Designing an antibody Fv against enhancer of mRNA-decapping protein 3

The target is the Sm domain of Danio rerio enhancer of mRNA-decapping protein 3.

Target sequence: MALDWVGNLVSIHCGPTLGVYQGEISSVDQTSQTISLRNPFHNGVKCTVPEVTFSAMDIKDLKILEIS

Starting binder, with VH and VL each numbered sequentially: VH: EVTLKESGPALVKPTQTLTLTCTFSGFSLSEVLSGVGWIRQPPGKALEWLANILWDDRKAYNPSLKNRLTISKDTSKNQVVLTMTNMDPVDTATYYCARFHLLRDMVWGQGTMVTVSS VL: DIQMTQSPSSLSASVGDRVTITCLASEDIYNFLAWYQQKPGKAPKLLIYAADTLESGVPSRFSGSGSGTDYTLTISSLQPEDFATYYCQQSNSLQLTFGGGTKVEIK

The predicted pose of the binder on its target:
């Protein structure tokens, strides 16, 4: 099990309206309280943008995804 | 305001098990991205991380000590408990608990001194 | 785990001097780097987080820089109250690790 934050594949749950994003954590900015995911998927569908940024307020849950 | 306070015995005999409790306020371990960790510092020596527990109950332990450490939480009581088995005089240190958060700065307790002697 | 190599282990400097302390991480820690000041008998006090962001209330003579594996704490004009031990600490990993510390003495 990887214990690092950046580079981990995660699932970010944004609530019922926005749904779930999955991707690899590319950066965390504690000053602005944001997390960015690269190569994101939204509700199982590949996003057209290479990176998505979430504020702390948007994050309802975060799960580390295990790659085996 | 986030605050944390360590409690436990000031004196422990060699071979005994140390139990430390961190009681905190201003946050809950049910909050996503939050965690509590334990750090110790022997007198005159560097800080040494011991263990963390996260909001989702994932745990991490210092590899050199992992067979001696157990960390647990009681989210309803805002408490985290660390146990350390088979104490030795070299384990004499100030023990701190701290809140870490993936998106926020770390907040430390005041620390508690634990002396291990016969 | 991520090893943090802090240097120097100690230094002596005069009031007004520029002081530089470095930390090298064994792998990229993506700016998850904090600097702490600790005076005898006290808990560590956070100075800088996210590699370069000053904690509220910390004097502007303190600054942090670096990226990747190489990070630096600078005190631009050393003051008598800066006599302390300084630690770096990474938090990219759940296995939090600290540098060995740098004791700063005013000569």
């Amino acid at each position: 099990m990887a214990l690092d934050w950046v580079g981990n594949l995660v699932s970010i749950h944004c609530g019922p309206t926005l749904g779930v994003y999955q991707g690899e954590i590319s950066s965390v900015d504690q000053t602005s309280q944001t997390i960015s995911l690269r190569n994101p998927f939204h509700n199982g569908v590949k996003c057209t943008v290479p990176e998505v940024t979430f504020s702390a307020m948007d994050i309802k849950d975060l799960k580390i995804l295990e790659i085996s | 305001e986030v605050t944390l306070k360590e409690s436990g015995p000031a004196l422990v005999k060699p071979t005994q098990t140390l139990t430390l409790t961190c009681t905190f306020s201003g946050f809950s371990l049910s909050e996503v991205l939050s965690g509590v960790g334990w750090i110790r510092q022997p007198p005159g020596k560097a800080l040494e991380w011991l263990a963390n527990i996260l909001w989702d109950d994932r745990k991490a332990y210092n590899p050199s000590l992992k067979n001696r450490l157990t960390i647990s939480k009681d989210t309803s009581k805002n408490q985290v408990v660390l146990t350390m088995t088979n104490m030795d005089p070299v384990d004499t240190a100030t023990y701190y608990c701290a809140r870490f958060h993936l998106l926020r700065d770390m907040v430390w307790g005041q620390g508690t001194m634990v002396t291990v002697s016969s | 785990d991520i090893q943090m190599t802090q240097s120097p282990s100690s230094l002596s400097a005069s009031v007004g001097d520029r002081v530089t302390i470095t930390c090298l991480a064994s792998e990229d820690i993506y700016n998850f780097l904090a600097w702490y000041q600790q005076k005898p008998g006290k808990a560590p006090k956070l100075l800088i987080y996210a590699a370069d962001t000053l904690e509220s209330g910390v004097p502007s003579r303190f600054s942090g820089s670096g990226s990747g594996t190489d990070y630096t704490l600078t005190i631009s004009s050393l003051q008598p109250e800066d006599f302390a031990t300084y630690y770096c600490q990474q938090s990219n990993s759940l296995q939090l690790t600290f540098g060995g510390g740098t004791k700063v003495e005013i000569k």

Every structure and effect on binding here is a computational prediction, not a measurement.

Problem 1. A colleague expects VL Ser91 to Tyr with VL Asn92 to Gln to weaken binding. Do the predictions agree?

Solution. No, predicted binding is comparable. VL Tyr91 adds a hydrogen bond to target Gln30 and VL Gln92 adds packing against target Trp5 and Val6, but VL Thr53 loses its bond to target Thr31. The parent sequence, the best design so far, changes only when a variant improves on it.

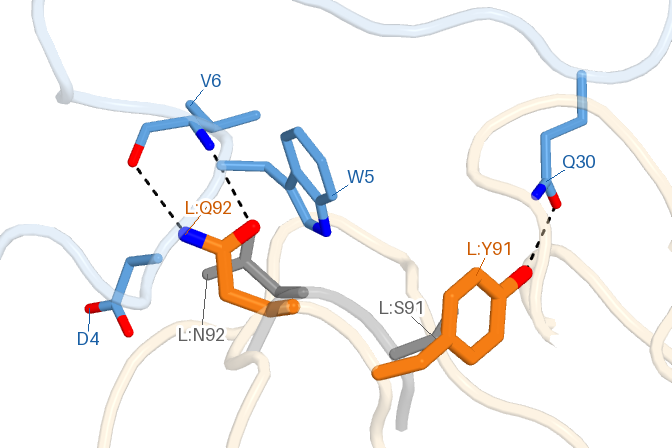
VL Asn92 to Gln and Ser91 to Tyr, old side chains gray and new orange, with target Trp5, Val6 and Gln30 in blue. Here and below, any dashes link polar atoms that lie close in one sampled model; the discussion ignores those that don't recur across predictions.

Problem 2. What is predicted for VH Arg58 to Ile, VL Ser91 to Thr and VL Leu94 to Ile together?

Solution. Decline. In the parent, VH Arg58 rests against target Ile64, and VL Leu94 against target Leu3 and Trp5. The variant cannot be placed reliably, so its contacts offer no explanation.

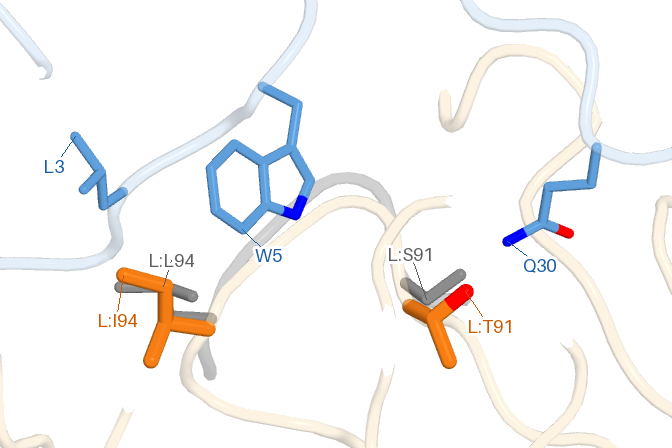
VL Leu94 to Ile and Ser91 to Thr, with target Leu3, Trp5 and Gln30.

Problem 3. Is VH Leu103 to Asn with VL Asn92 to Trp better, worse or a tie?

Solution. Worse in prediction, with an uncertain pose. VH Leu103 packs against target Gln33, Ile35 and Ala56, a partly hydrophobic patch that may suit polar asparagine poorly. The bulky tryptophan could also be responsible.

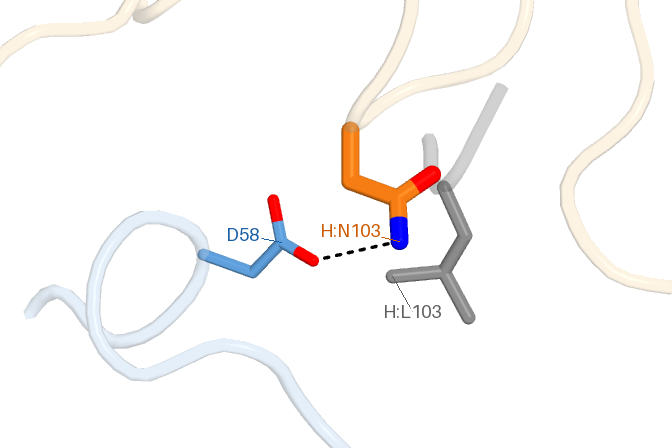
VH Leu103 to Asn, with target Asp58 and the parent laid onto the variant's pose.

Problem 4. Are VH Trp55 to Ala, Arg58 to Tyr and Leu103 to Tyr together an upgrade or a downgrade?

Solution. A predicted downgrade, without a dependable structure. Alanine removes the ring that meets target Trp5 and Leu62, while VH Tyr103 may crowd target Ile35.

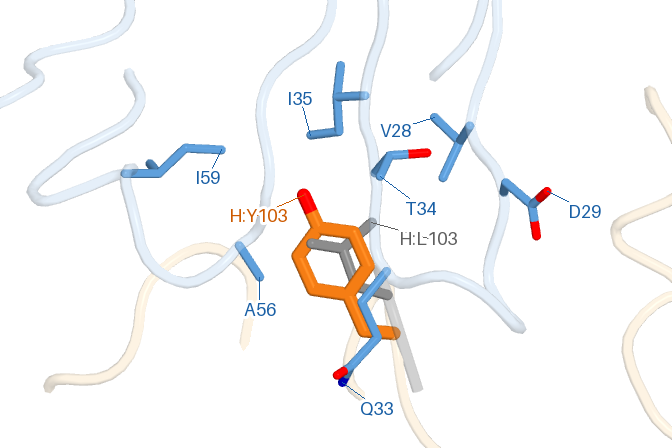
VH Leu103 to Tyr, with target Gln33, Ile35 and Ala56.

Problem 5. Does VH Leu102 to Ile with VL Ala50 to Gly weaken or strengthen binding?

Solution. It weakens predicted binding and leaves the pose unresolved. VH Leu102 lies against target Trp5 and Val28, whereas VL Ala50 only grazes the target. Altered branching or glycine's flexibility could be the cause.

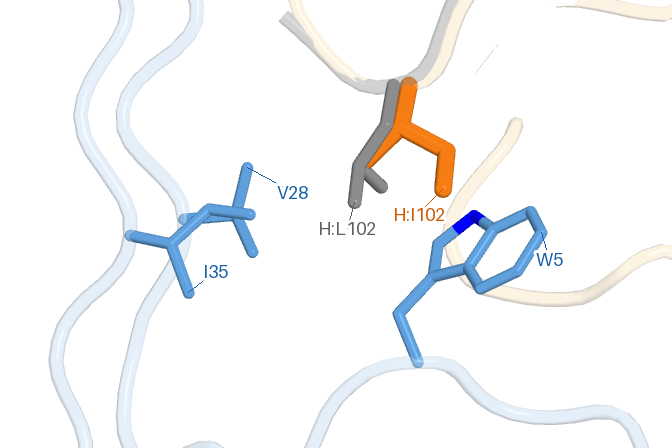
VH Leu102 to Ile, with target Trp5, Val28 and Ile35.

Problem 6. A colleague thinks VH Val32 to Tyr with VL Ala50 to Gln binds more poorly than the parent sequence. Is that so?

Solution. No, modelled binding is similar. VH Tyr32 hydrogen-bonds to the target backbone at Ala56 and Ile59, and VL Gln50 does so at target Val28 and Gln30. These new bonds may merely repay the cost of taking polar groups out of water.

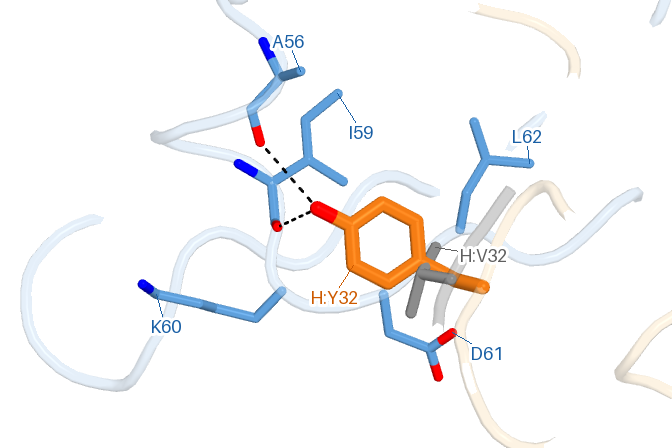
VH Val32 to Tyr, with target Ala56, Ile59, Lys60 and Asp61.

Problem 7. Which word describes the predicted effect of VH Gly35 to Ala, Arg58 to Ser and Arg104 to Glu?

Solution. Decline. Of the replaced residues, only VH Arg58 makes substantial contact, with target Ile64. No trustworthy pose emerges, so the cause stays open.

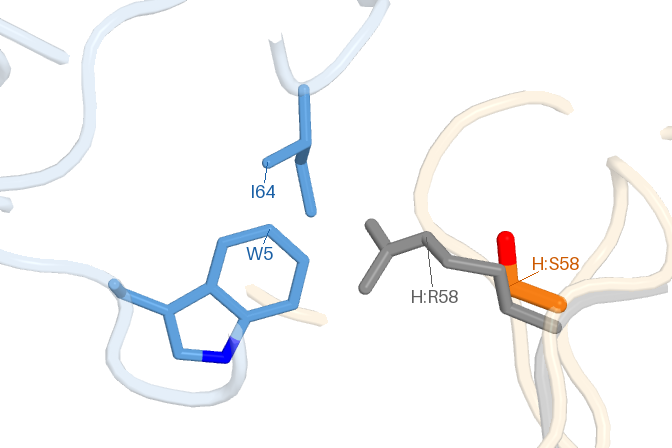
VH Arg58 to Ser, with target Trp5 and Ile64.

Problem 8. Which tag fits VH Val32 to Pro, VH Asp105 to Pro and VL Gln95 to Arg: better, worse or tie?

Solution. Better, as computed, and this becomes the parent sequence. VH Pro32 extends valine's packing on target Asp61 to Lys60. VL Arg95 keeps the contact with target Leu3, VH Pro105 makes no steady contact, and VL Asn92 loses its bond to target Val6. The prolines may stiffen their loops, but no mutation can be credited alone.

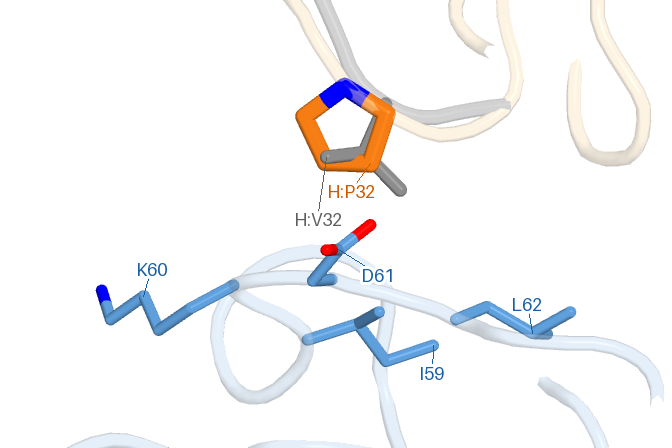
VH Val32 to Pro, with target Lys60 and Asp61.

Problem 9. Is combining VH Arg58 to Ile, Leu102 to Val and Arg104 to Ser an upgrade or a downgrade?

Solution. Neither; the prediction is a sideways move. VH Val102 preserves leucine's contacts and VH Ser104 gains a hydrogen bond to target Gln33. Perhaps offsetting this, VH Ile58 only brushes target Ile64, and VH Trp55 stops packing against target Trp5.

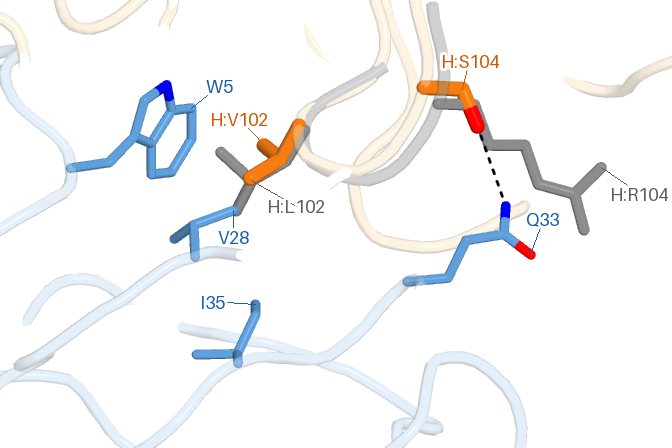
VH Leu102 to Val and Arg104 to Ser, with target Trp5, Val28 and Gln33.

Problem 10. Do VL Glu55 to Gln and Leu94 to Ile weaken or strengthen binding?

Solution. Neither; computed binding holds steady. VL position 55 makes no lasting contact either way. VL Ile94 retains the packing against target Leu3 and Trp5, and the main-chain hydrogen bond to that leucine.

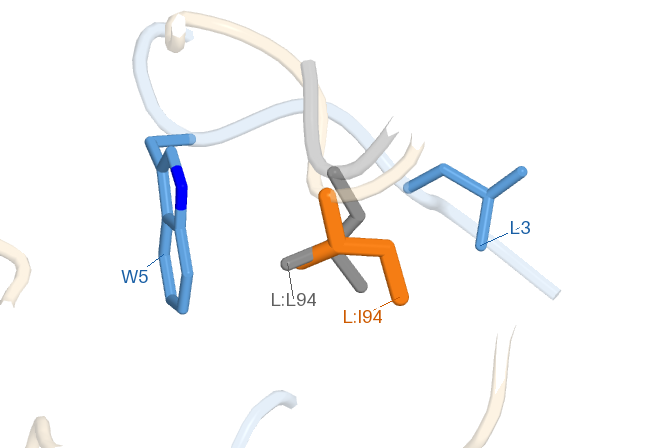
VL Leu94 to Ile, with target Leu3 and Trp5.

Problem 11. A colleague suspects that VH Leu103 to Gln, VL Thr53 to Tyr and VL Asn92 to Met impair binding. Do you agree?

Solution. Yes, predicted binding is far worse, and the pose is unreliable. Glutamine puts a polar group where leucine meets target Ile35, and tyrosine may be too long to reproduce threonine's hydrogen bond to target Thr31.

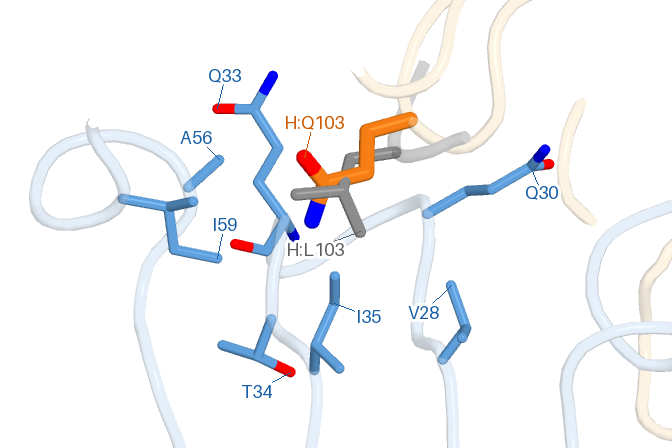
VH Leu103 to Gln, with target Gln33, Ile35 and Ala56.

Problem 12. What verdict sums up VH Arg58 to Ile with VL Asn92 to Gln?

Solution. Improvement. The predicted gain is large, and both mutations join the parent sequence. VL Gln92 keeps the main-chain bond with target Trp5, adds packing against target Asp4 and Val6, and restores the bond to that valine's backbone. VH Ile58 still meets target Ile64, pairing hydrophobic side chains. Glutamine's reach plausibly helps, but each mutation also appears in an earlier tie, so context seems to matter.

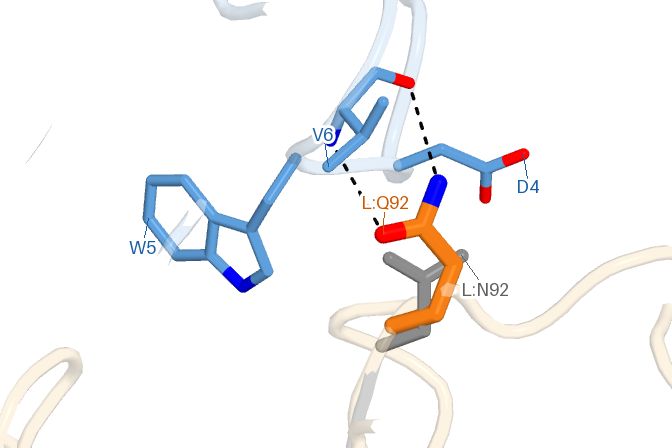
VL Asn92 to Gln, with target Asp4, Trp5 and Val6.

Problem 13. Would you tag VL Tyr30 to Ile with VL Leu94 to Tyr as better, worse or a tie?

Solution. Far worse by prediction, with no settled pose. Isoleucine removes the ring lying against target Val6, and VL Tyr94 may be too bulky beside target Leu3.

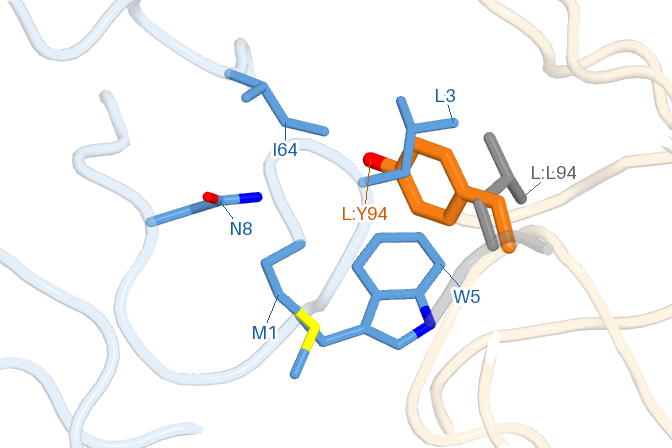
VL Leu94 to Tyr, with target Leu3 and Trp5.

Problem 14. Do VH Glu31 to Thr, VL Phe32 to Leu and VL Ser91 to Thr make an upgrade or a downgrade?

Solution. A predicted upgrade, carried forward as the parent sequence. The contacts do not explain it. VL Leu32 keeps target Val28 but loses target Trp5, VL Thr91 only skims the surface, VH Thr31 makes no steady contact, and VH Ile58 loses its packing against target Ile64.

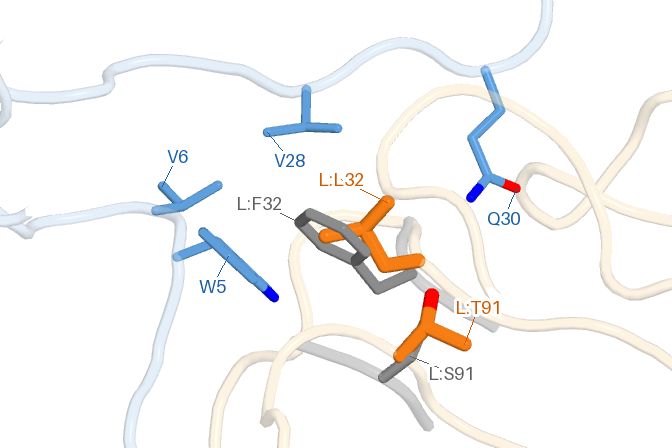
VL Phe32 to Leu and Ser91 to Thr, with target Trp5, Val28 and Gln30.

Problem 15. Do VH Leu103 to Thr, VL Tyr30 to Met and VL Gln92 to Thr weaken or strengthen binding?

Solution. They greatly weaken modelled binding. VL Thr92 keeps only the main-chain bond with target Trp5, giving up target Asp4 and Val6, though VL Met30 still reaches that valine. VH Thr103 loses target Thr34, and VH Trp55 its bond to target Asp61. The threonines may simply be too short.

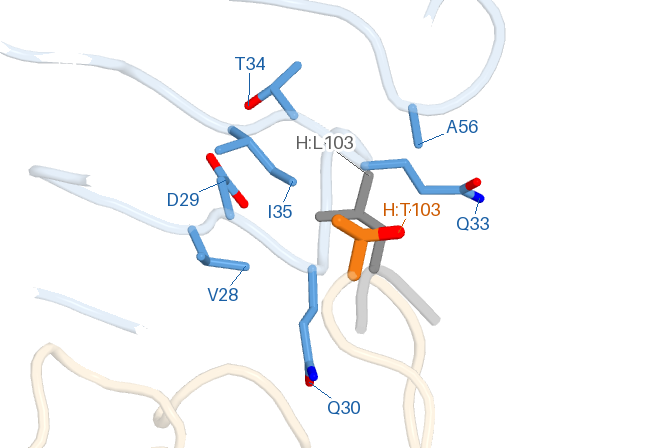
VH Leu103 to Thr, with target Gln33, Thr34, Ile35 and Ala56.

Problem 16. A colleague anticipates poorer binding from VH Pro32 to Trp, VH Leu103 to Ile and VL Gln92 to Tyr. Is that borne out?

Solution. Yes, predicted binding falls sharply, and the new contacts are uncertain. Large rings may fit poorly where proline meets target Lys60 and glutamine meets target Val6. Isoleucine, though hydrophobic, changes the shape offered to target Ile35.

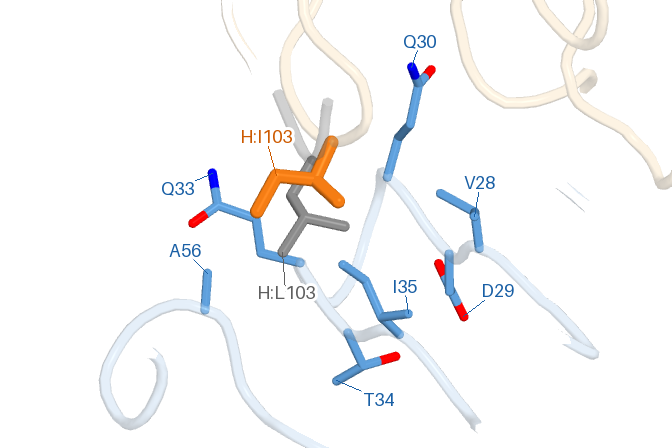
VH Leu103 to Ile, with target Gln33, Ile35 and Ala56.

Problem 17. What follows from VL Tyr49 to Asn, Ala50 to Thr and Ser93 to Met?

Solution. Decline. The predicted loss is steep. VL Asn49 trades ring packing against target Gln30 for a hydrogen bond, VL Thr50 presses on the same residue, and VL Met93 hardly engages the target. VH Arg104 loses its backbone bond to target Gln30, suggesting that disturbance there is costly.

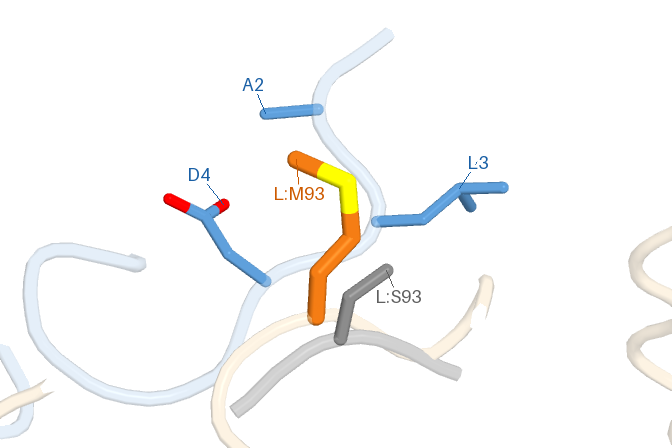
VL Ser93 to Met, with target Ala2, Leu3 and Asp4.

Problem 18. Is the variant with VH Arg104 to Leu, VL Asp52 to Ser and VL Leu94 to Ile an upgrade or a downgrade?

Solution. Neither, as modelled. VH Leu104 keeps the backbone bond to target Gln30 and replaces a hydrogen bond to target Gln33 with packing. VL Ile94 preserves leucine's contacts, and VL position 52 stays out of steady contact.

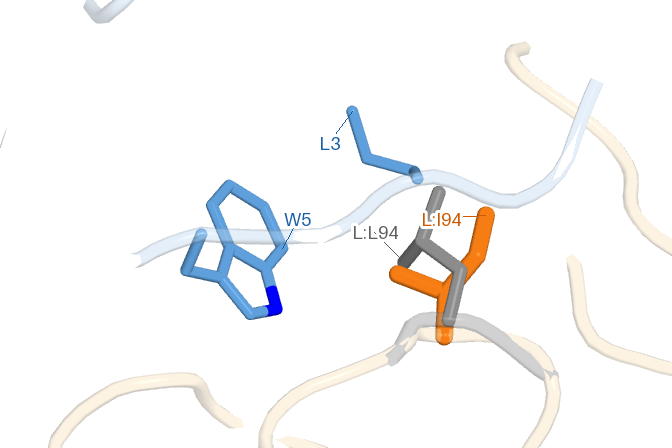
VL Leu94 to Ile, with target Leu3 and Trp5.

Problem 19. Do VH Leu103 to Met, VL Leu32 to Ile and VL Gln92 to Leu weaken or strengthen binding?

Solution. They weaken predicted binding severely, leaving no credible pose. VL Leu92 lacks the amide that bonds to the backbone of target Val6, and the other mutations may disturb packing around target Ile35 and Val28.

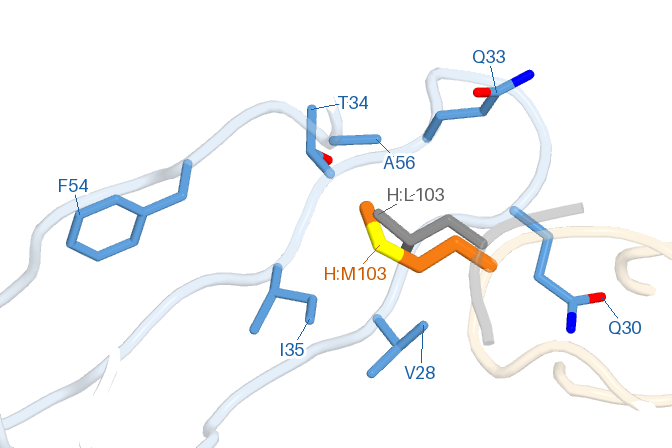
VH Leu103 to Met, with target Val28, Ile35 and Ala56.

The best design is variant 14, predicted to bind far better than the start. It carries VH Thr31, Pro32, Ile58 and Pro105, and VL Leu32, Thr91, Gln92 and Arg95.

Final sequence: VH: EVTLKESGPALVKPTQTLTLTCTFSGFSLSTPLSGVGWIRQPPGKALEWLANILWDDIKAYNPSLKNRLTISKDTSKNQVVLTMTNMDPVDTATYYCARFHLLRPMVWGQGTMVTVSS VL: DIQMTQSPSSLSASVGDRVTITCLASEDIYNLLAWYQQKPGKAPKLLIYAADTLESGVPSRFSGSGSGTDYTLTISSLQPEDFATYYCQQTQSLRLTFGGGTKVEIK

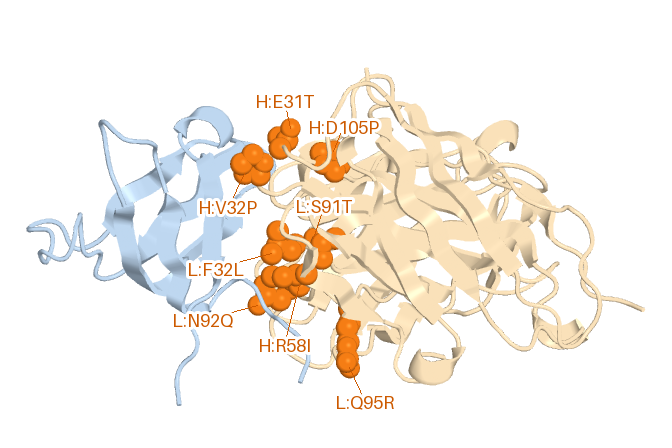
The final complex, with the target pale blue, the binder pale orange and side chains differing from the start as orange spheres.

The predictions favor medium-sized hydrophobic side chains in VH CDR3: Leu102 against target Trp5 and Val28, and VH Leu103 against target Gln33, Thr34, Ile35 and Ala56. Every variant replacing VH Leu103 fares worse, though always with other mutations, usually including one at VL position 92. VH Pro32, Leu33 and Trp55 cover target Ile59 through Leu62.

Along the target's N-terminal stretch, they favor main-chain pairing through VL positions 92 and 94, with glutamine's long amide at the first and leucine or isoleucine at the second. VH position 104 is more forgiving, accepting serine or leucine in tied variants. As far as combined mutations can show, the changes to avoid are replacing VH Leu103, losing the amide at VL position 92, putting a ring at VL position 94, and removing the rings of VH Trp55, VL Tyr30 or VL Tyr49.